Side-chain variants of a nanobody modelled against the phosphocarrier protein HPr

The starting design was a nanobody (VHH) that sat against a largely helical face of bacterial HPr, reaching it with all three CDRs and part of the framework. All structures and binding outcomes described here were computed predictions, not measurements.

Target sequence: MSEISQTVKITYESGLHARASTEFVRLAQRFEAEIKVSRSDGIGVDGKSIIAVMTLGAQLGDEIVIETVGSDAAEALEALIQLVRLDFHGV

Starting design: QVQLQESGGGLVQPGGSLRLSCAASGFTVNSSLMYWVRQAPEKGLEWVSTIIPHRGIIYYKESVKGRFTVSRDNAKNTLYLQMNSLKPEDAAQYYCATMRLSESGQALDYRGQGTQVTVSS

Co-folded model of the target and the binder:
């Protein structure tokens, strides 16, 4: 069982909307790991699906949980956490 | 123990080039998420570039794309930032950094003391 997860706060003013979700998914798709994203109280969605990630509706100040499973799970989690902390490179 | 030391800064004319080095110890650069940030006197820390070890994924701040290049020398455990076509707005203290997740899952960032880049007008 090589499953890990971390919580990260959305600091991007626009939240996890179209462009931010696209950037998230583009990065997530570079990894072999399964990636799930949820709001703190919600069911996880496929982190490699743009529509699923946008549907979370995460806003500025919300926390999301990123869970990764697989051979590159640690690398994927670190990369995705950093992307969120960098406000999705200002897209 | 994680340690990072930047070098290679200096004074350069607009349009000039510099190559920054980031020597690492206590961890392997090739297998770690690494990034460059910079700080000008009247600004907070500004992200410049990230290299993700998986498949050599590299991101650049838009304003430095095409001018800056990140690379690694795994034998020397060293990260480089090649900065070309330097502009006055690039003048800053440059830091290399790595991010690691603790056992409790918190992001822990490590950075060096920085190296100063000055661009004369």
């Amino acid at each position: 069982m090589s499953e890990i997860s971390q919580t990260v706060k959305i600091t991007y003013e626009s939240g996890l909307h179209a462009r931010a979700s696209t950037e998230f998914v583009r990065l997530a798709q570079r990894f072999e790991a399964e990636i799930k994203v949820s709001r703190s109280d919600g069911i996880g969605v496929d982190g490699k699906s743009i529509i699923a990630v946008m549907t979370l509706g995460a806003q500025l100040g919300d926390e999301i949980v990123i869970e990764t499973v697989g051979s590159d799970a640690a690398e994927a989690l670190e990369a995705l956490i950093q992307l969120v902390r960098l406000d999705f490179h200002g897209v | 123990q994680v340690q990072l030391q930047e070098s290679g800064g200096g004074l350069v004319q607009p349009g000039g080039s510099l190559r920054l080095s980031c020597a690492a110890s206590g961890f392997t650069v090739n297998s770690s998420l690494m990034y460059w940030v910079r700080q000008a006197p009247e600004k907070g820390l500004e992200w410049v570039s990230t290299i993700i070890p998986h498949r050599g994924i590299i991101y650049y701040k838009e304003s430095v794309k095409g001018r800056f290049t990140v690379s690694r020398d795994n034998a020397k455990n060293t990260l480089y930032l090649q900065m070309n076509s330097l502009k006055p707005e690039d003048a800053a203290q440059y830091y290399c950094a790595t991010m690691r997740l603790s056992e409790s899952g918190q992001a822990l960032d490590y950075r060096g003391q920085g190296t100063q880049v000055t661009v004369s007008s």

Residues were numbered sequentially along each chain, not by an antibody scheme. The binder's L33, I52, M99 and L101 lay along the target helix spanning L77 to Q82, and its D109 paired with target R85. Binder W47, H54, I57 and Y59 covered the adjoining surface, while the backbone of G105 reached target Q6 on a strand. Each variant was made by swapping binder residues in the current lead, the best design up to that point, and was compared with it.

The first variant, D109->E, lengthened the CDR3 residue that formed a salt bridge with target R85. Predicted binding was weaker, and no reliable pose emerged. Since the charge was preserved, the reach of the side chain probably mattered.

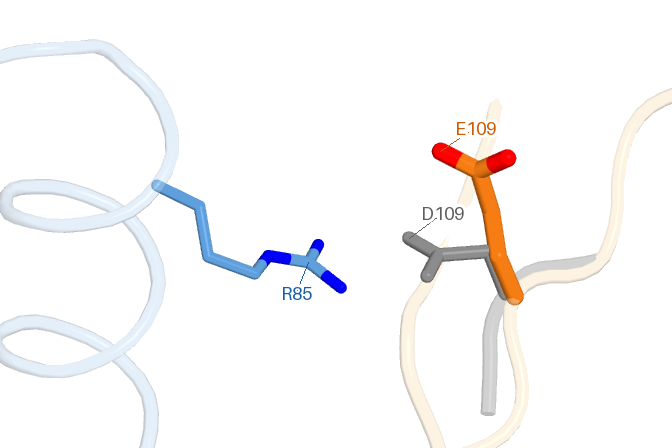
D109->E beside target R85, with the old side chain in gray, the new one in orange and target residues in blue. Each close-up shows one of several predicted models, with close polar atoms joined by dashes; the text counts only contacts that most of the models share.

M99->F put an aromatic ring in place of the CDR3 methionine lying against target E78 and I81. The swap was predicted to impair binding. The complex could not be modelled with confidence, but a rigid ring may have fitted the helix less well than a flexible chain.

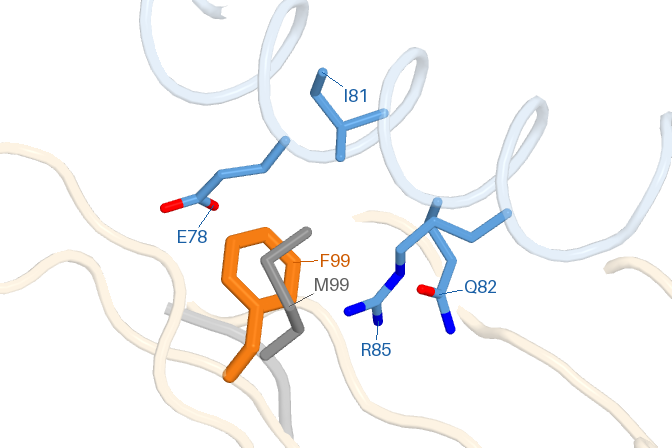
M99->F with target E78, I81, Q82 and R85.

I52->L and M99->L were made together, altering the CDR2 contact with target A79 and the CDR3 contact with target E78 and I81. The result was a predicted loss, with no dependable placement of the binder. Both swaps kept hydrophobic character, suggesting that shape mattered at one site or both.

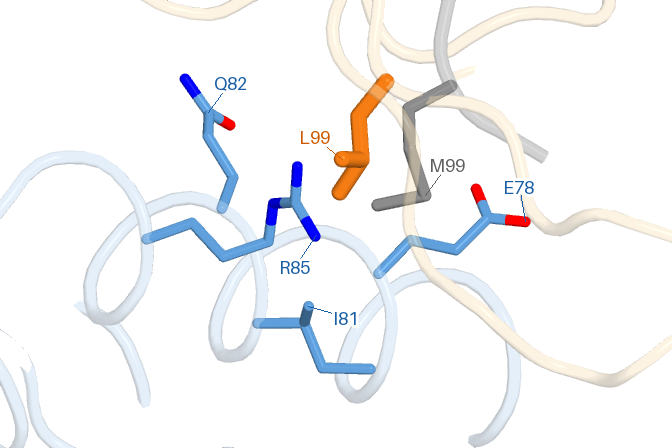
M99->L among target E78, I81, Q82 and R85.

M99->D replaced the same methionine, next to target E78 and I81, with a short acid. This was predicted to be deleterious. The pose was uncertain, though lost nonpolar contact and repulsion from target E78 were plausible causes.

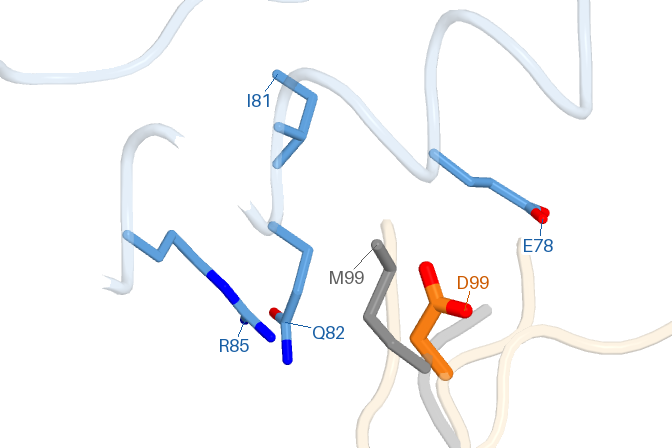
M99->D near target E78, I81, Q82 and R85.

In CDR2, Y59->K exchanged a tyrosine resting on target L27 and H89 for lysine. Predicted binding weakened, and the binder found no settled position. A slender, charged chain was probably a poor substitute for the broad face of the ring.

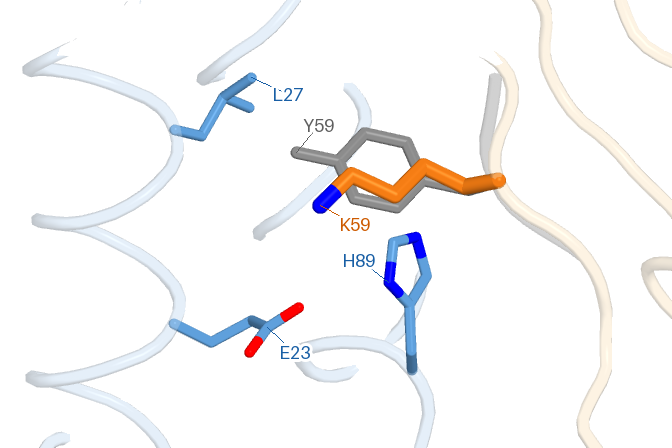
Y59->K with target E23, L27 and H89.

The next variant combined I52->L, at the contact with target A79, and M99->N, at the contact with target E78 and I81. It was predicted to impair binding and gave no trustworthy structure. A short amide may have covered the helix poorly, but its effect could not be separated from that of the leucine.

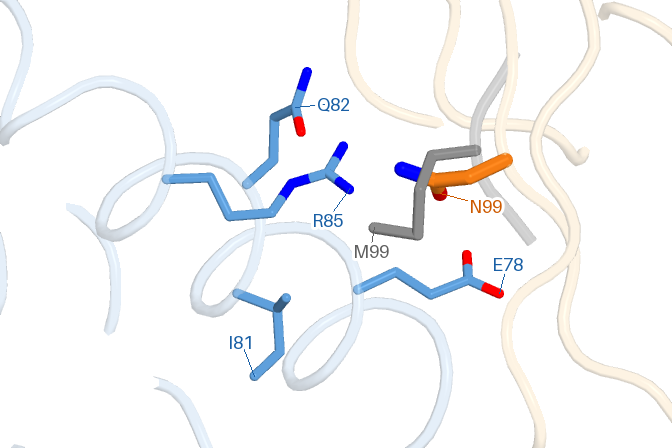
M99->N beside target E78, I81, Q82 and R85.

A107->L enlarged a CDR3 alanine that only grazed target R85, while D109->E lengthened the acid paired with that arginine. A predicted loss followed, with the pose unresolved. Because D109->E had been unfavorable alone, the variant revealed little about leucine at position 107.

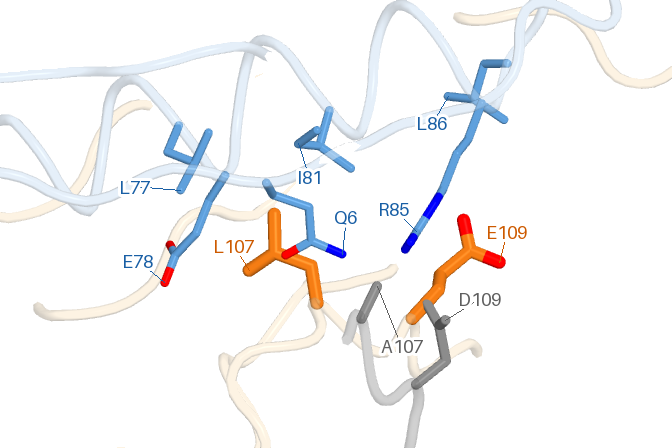
A107->L and D109->E with target residues including Q6, I81 and R85.

R55->Y changed a CDR2 arginine that had no consistent contact with the target. Predicted binding was much stronger, and the variant became the current lead. The tyrosine lay against target F31, hydrogen-bonded to target D72 and made a backbone hydrogen bond with target R30, while binder M99 gained contact with target Q82. The ring apparently turned an idle position into an anchor, matching an aromatic neighbor and a polar one at once.

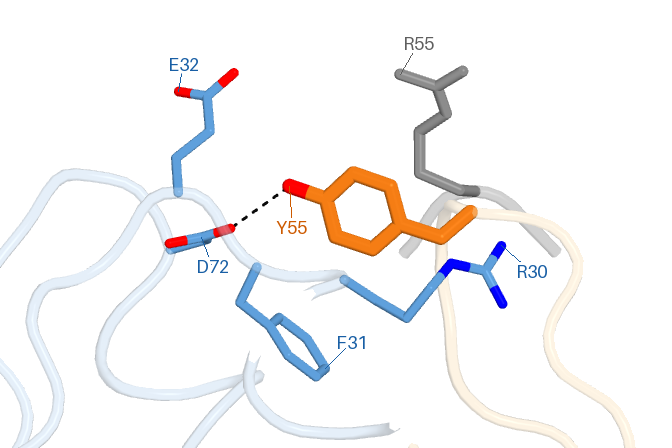
R55->Y with target R30, F31, E32 and D72.

With Y55 in place, L101->T shortened a CDR3 leucine that touched target A74, L77 and E78. The swap was predicted to be roughly neutral and was not kept. Threonine formed side-chain and backbone hydrogen bonds with target E78. Elsewhere, binder Y35 gained a hydrogen bond to target R85, and binder A107 a backbone one to target Q6. These polar contacts may have offset the lost packing.

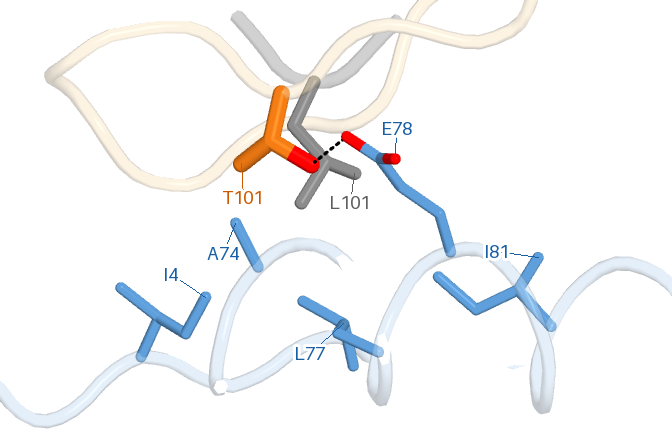
L101->T among target I4, A74, L77, E78 and I81.

Y35->F removed the hydroxyl from a CDR1 tyrosine at the fringe of target Q82 and R85, and I52->L again reshaped the contact with target A79. The predicted loss was large, and no convincing pose remained. Every variant containing I52->L had fared poorly, yet none carried it alone, so the hydroxyl might also have mattered.

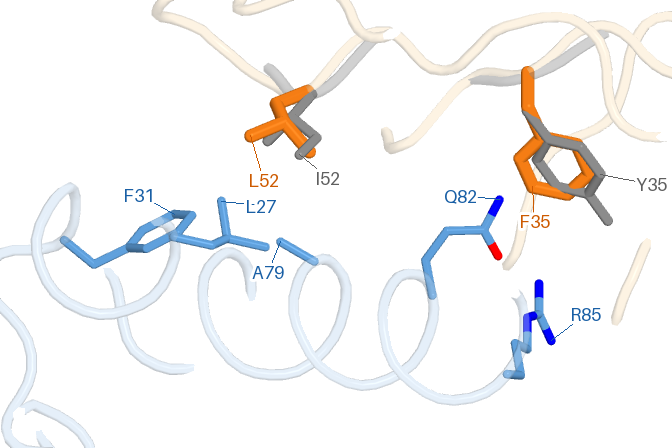
I52->L and Y35->F with target L27, F31, A79, Q82 and R85.

L33->R placed a charge where a CDR1 leucine met target E78 and Q82, and A107->S altered an alanine that lightly brushed target Q6 and I81. Predicted binding was much weaker, with no well-defined complex. Arginine may have been too bulky here despite the nearby acid, although the serine could have contributed.

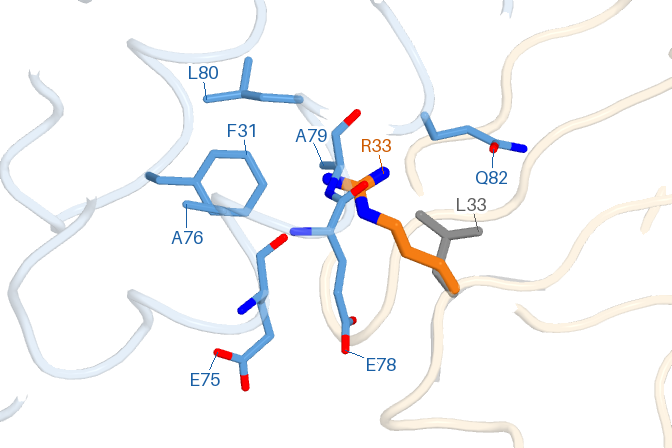
L33->R with target residues including E75, E78, A79 and Q82.

Within CDR3, G105->K added a side chain to a glycine in marginal contact with target S5 and Q6, and D109->F replaced the partner of target R85. The pair was predicted to be strongly deleterious, and the binder could not be placed reliably. Phenylalanine could form no salt bridge, and lysine may have strained the loop, so either might have been responsible.

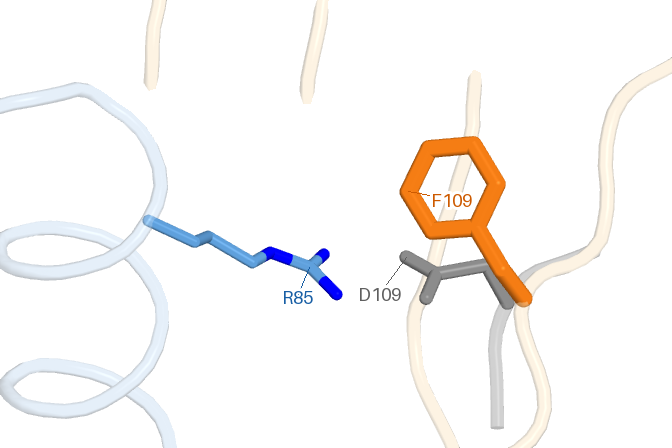
D109->F beside target R85.

H54->R changed a CDR2 histidine that now leaned on target E75, and L101->I rearranged the side chain touching target A74, L77 and E78. Together they were predicted to improve binding, and both entered the current lead. R54 kept the contact with target E75 and added a salt bridge to it. I101 stayed against target L77 and E78, with a backbone hydrogen bond to the latter. The charge pair was a plausible contributor, but the variant did not separate the two swaps.

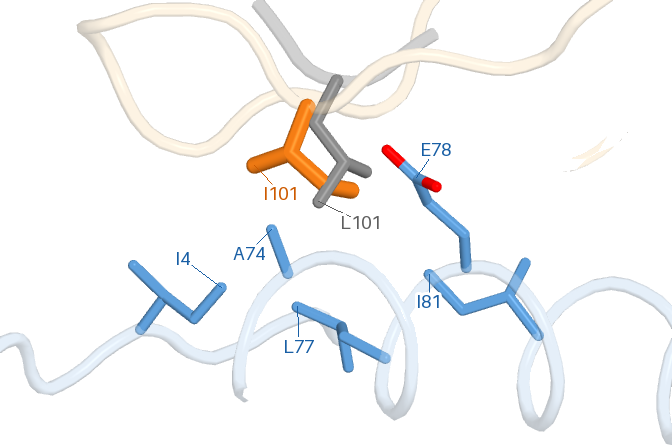
L101->I among target I4, A74, L77, E78 and I81.

I57->S and Y59->N introduced small polar residues into CDR2, where isoleucine had covered target L27 and R30 and tyrosine had met target H89. This brought a large predicted loss and left the binding geometry undetermined. Removing so much nonpolar surface probably deprived this side of the interface of its support.

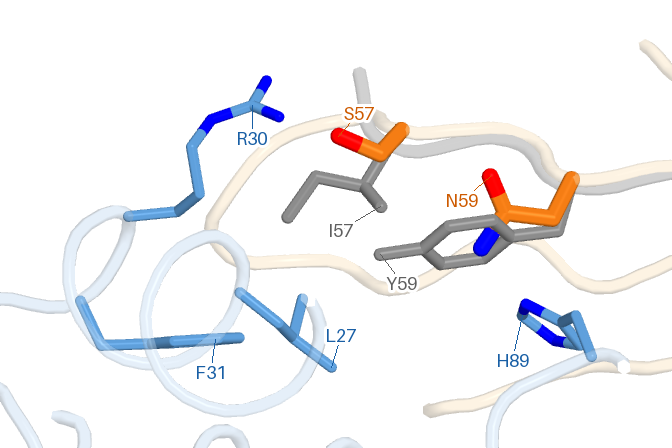
I57->S and Y59->N with target L27, R30, F31 and H89.

R54->N substituted a neutral amide for the arginine that lay against target E75 and paired with its charge. Predicted binding became much weaker. Asparagine still touched target E75, but the salt bridge was gone, which suggested that a long, positive side chain mattered more than contact alone.

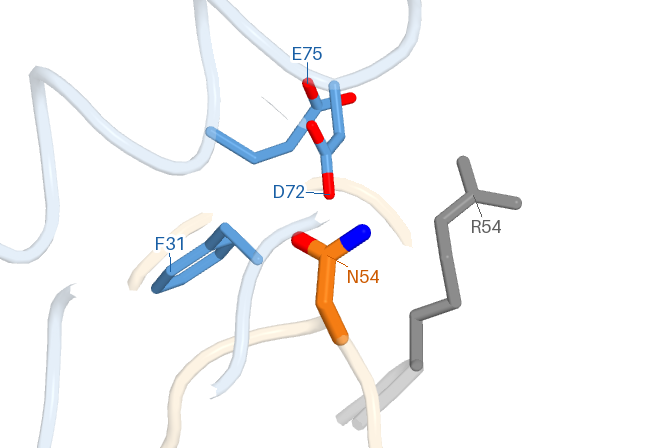
R54->N near target F31, D72 and E75.

L33->Y enlarged the leucine seated on target E78, A79 and Q82. The swap was predicted to impair binding severely. Tyrosine contacted target A79, Q82 and L86 and hydrogen-bonded to target H89, and binder Y35 gained contacts with target Q82 and L86. However, binder T50 switched its hydrogen bond from target Q82 to H89, and binder I52 lost target A79. The ring seemed to have shifted the binder on the helix, at a cost the new contacts did not repay.

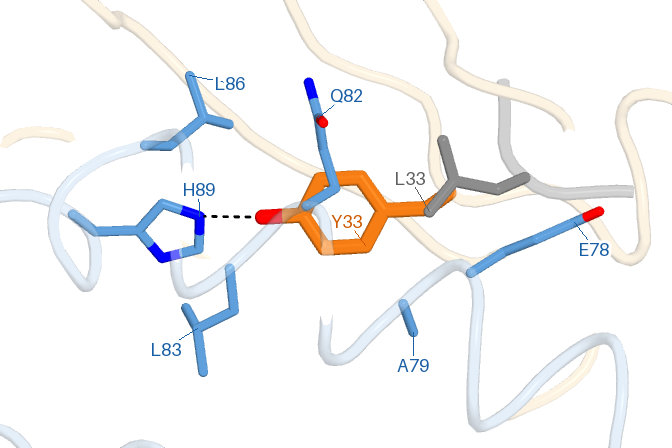
L33->Y with target E78, A79, Q82, L83, L86 and H89.

A107->V added modest bulk to the CDR3 alanine, which at this stage made a backbone hydrogen bond with target Q6. The result was a predicted gain, and the swap joined the current lead. Valine rested against target Q6 in place of that bond, perhaps because its branched side chain filled space beside the strand that alanine left open.

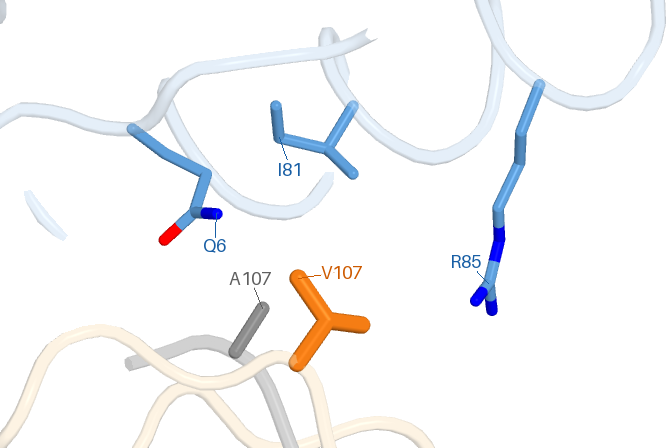
A107->V beside target Q6, I81 and R85.

L33->Y was then made in the V107 background, where the leucine touched target E78 and Q82. The predicted loss was again large. Tyrosine reached target A79, Q82, L86 and H89 as before, binder T50 again traded target Q82 for H89, and binder Y35 engaged target Q82. Binder I52 parted from target A79, and this time binder R54 also lost its packing against target E75. The recurrence supported the inference that a large residue here displaced its neighbors.

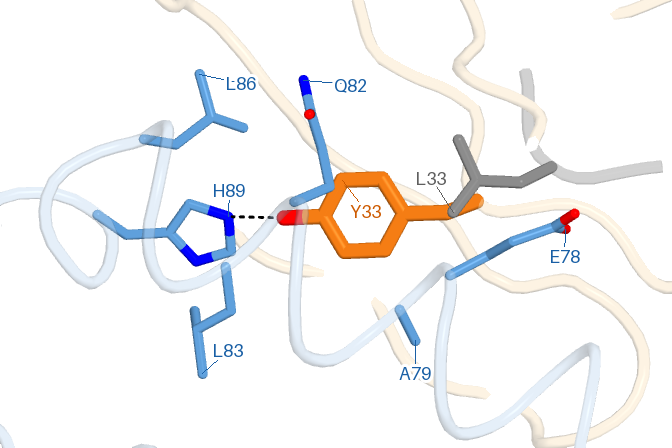
L33->Y among target E78, A79, Q82, L83, L86 and H89.

The best design overall carried H54->R, R55->Y, L101->I and A107->V. Its predicted binding was much stronger than that of the start, and its interface was modelled with confidence.

Final design: QVQLQESGGGLVQPGGSLRLSCAASGFTVNSSLMYWVRQAPEKGLEWVSTIIPRYGIIYYKESVKGRFTVSRDNAKNTLYLQMNSLKPEDAAQYYCATMRISESGQVLDYRGQGTQVTVSS

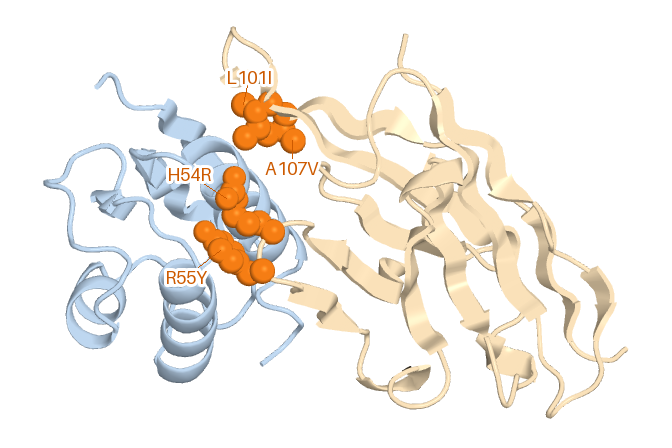
The final complex, with the target in pale blue, the binder in pale orange and the side chains that differ from the start as orange spheres.

Overall, the predictions favored a closely fitted hydrophobic center, with binder L33, I52 and M99 on the target helix around E78 to Q82, flanked by binder W47, I57 and Y59 over target L27, L86 and H89. At the edges they favored tyrosine at binder position 55 for target F31 and D72, arginine at 54 for target E75, valine at 107 for target Q6, and aspartate at 109 for target R85. Binder position 101 was more permissive, accommodating leucine, threonine or isoleucine. The predictions argued against a bulky residue at binder position 33, a ring or an acid at 99, replacing the nonpolar surface of 57 and 59 with polar side chains, and disturbing either salt bridge, even by a swap that kept the charge.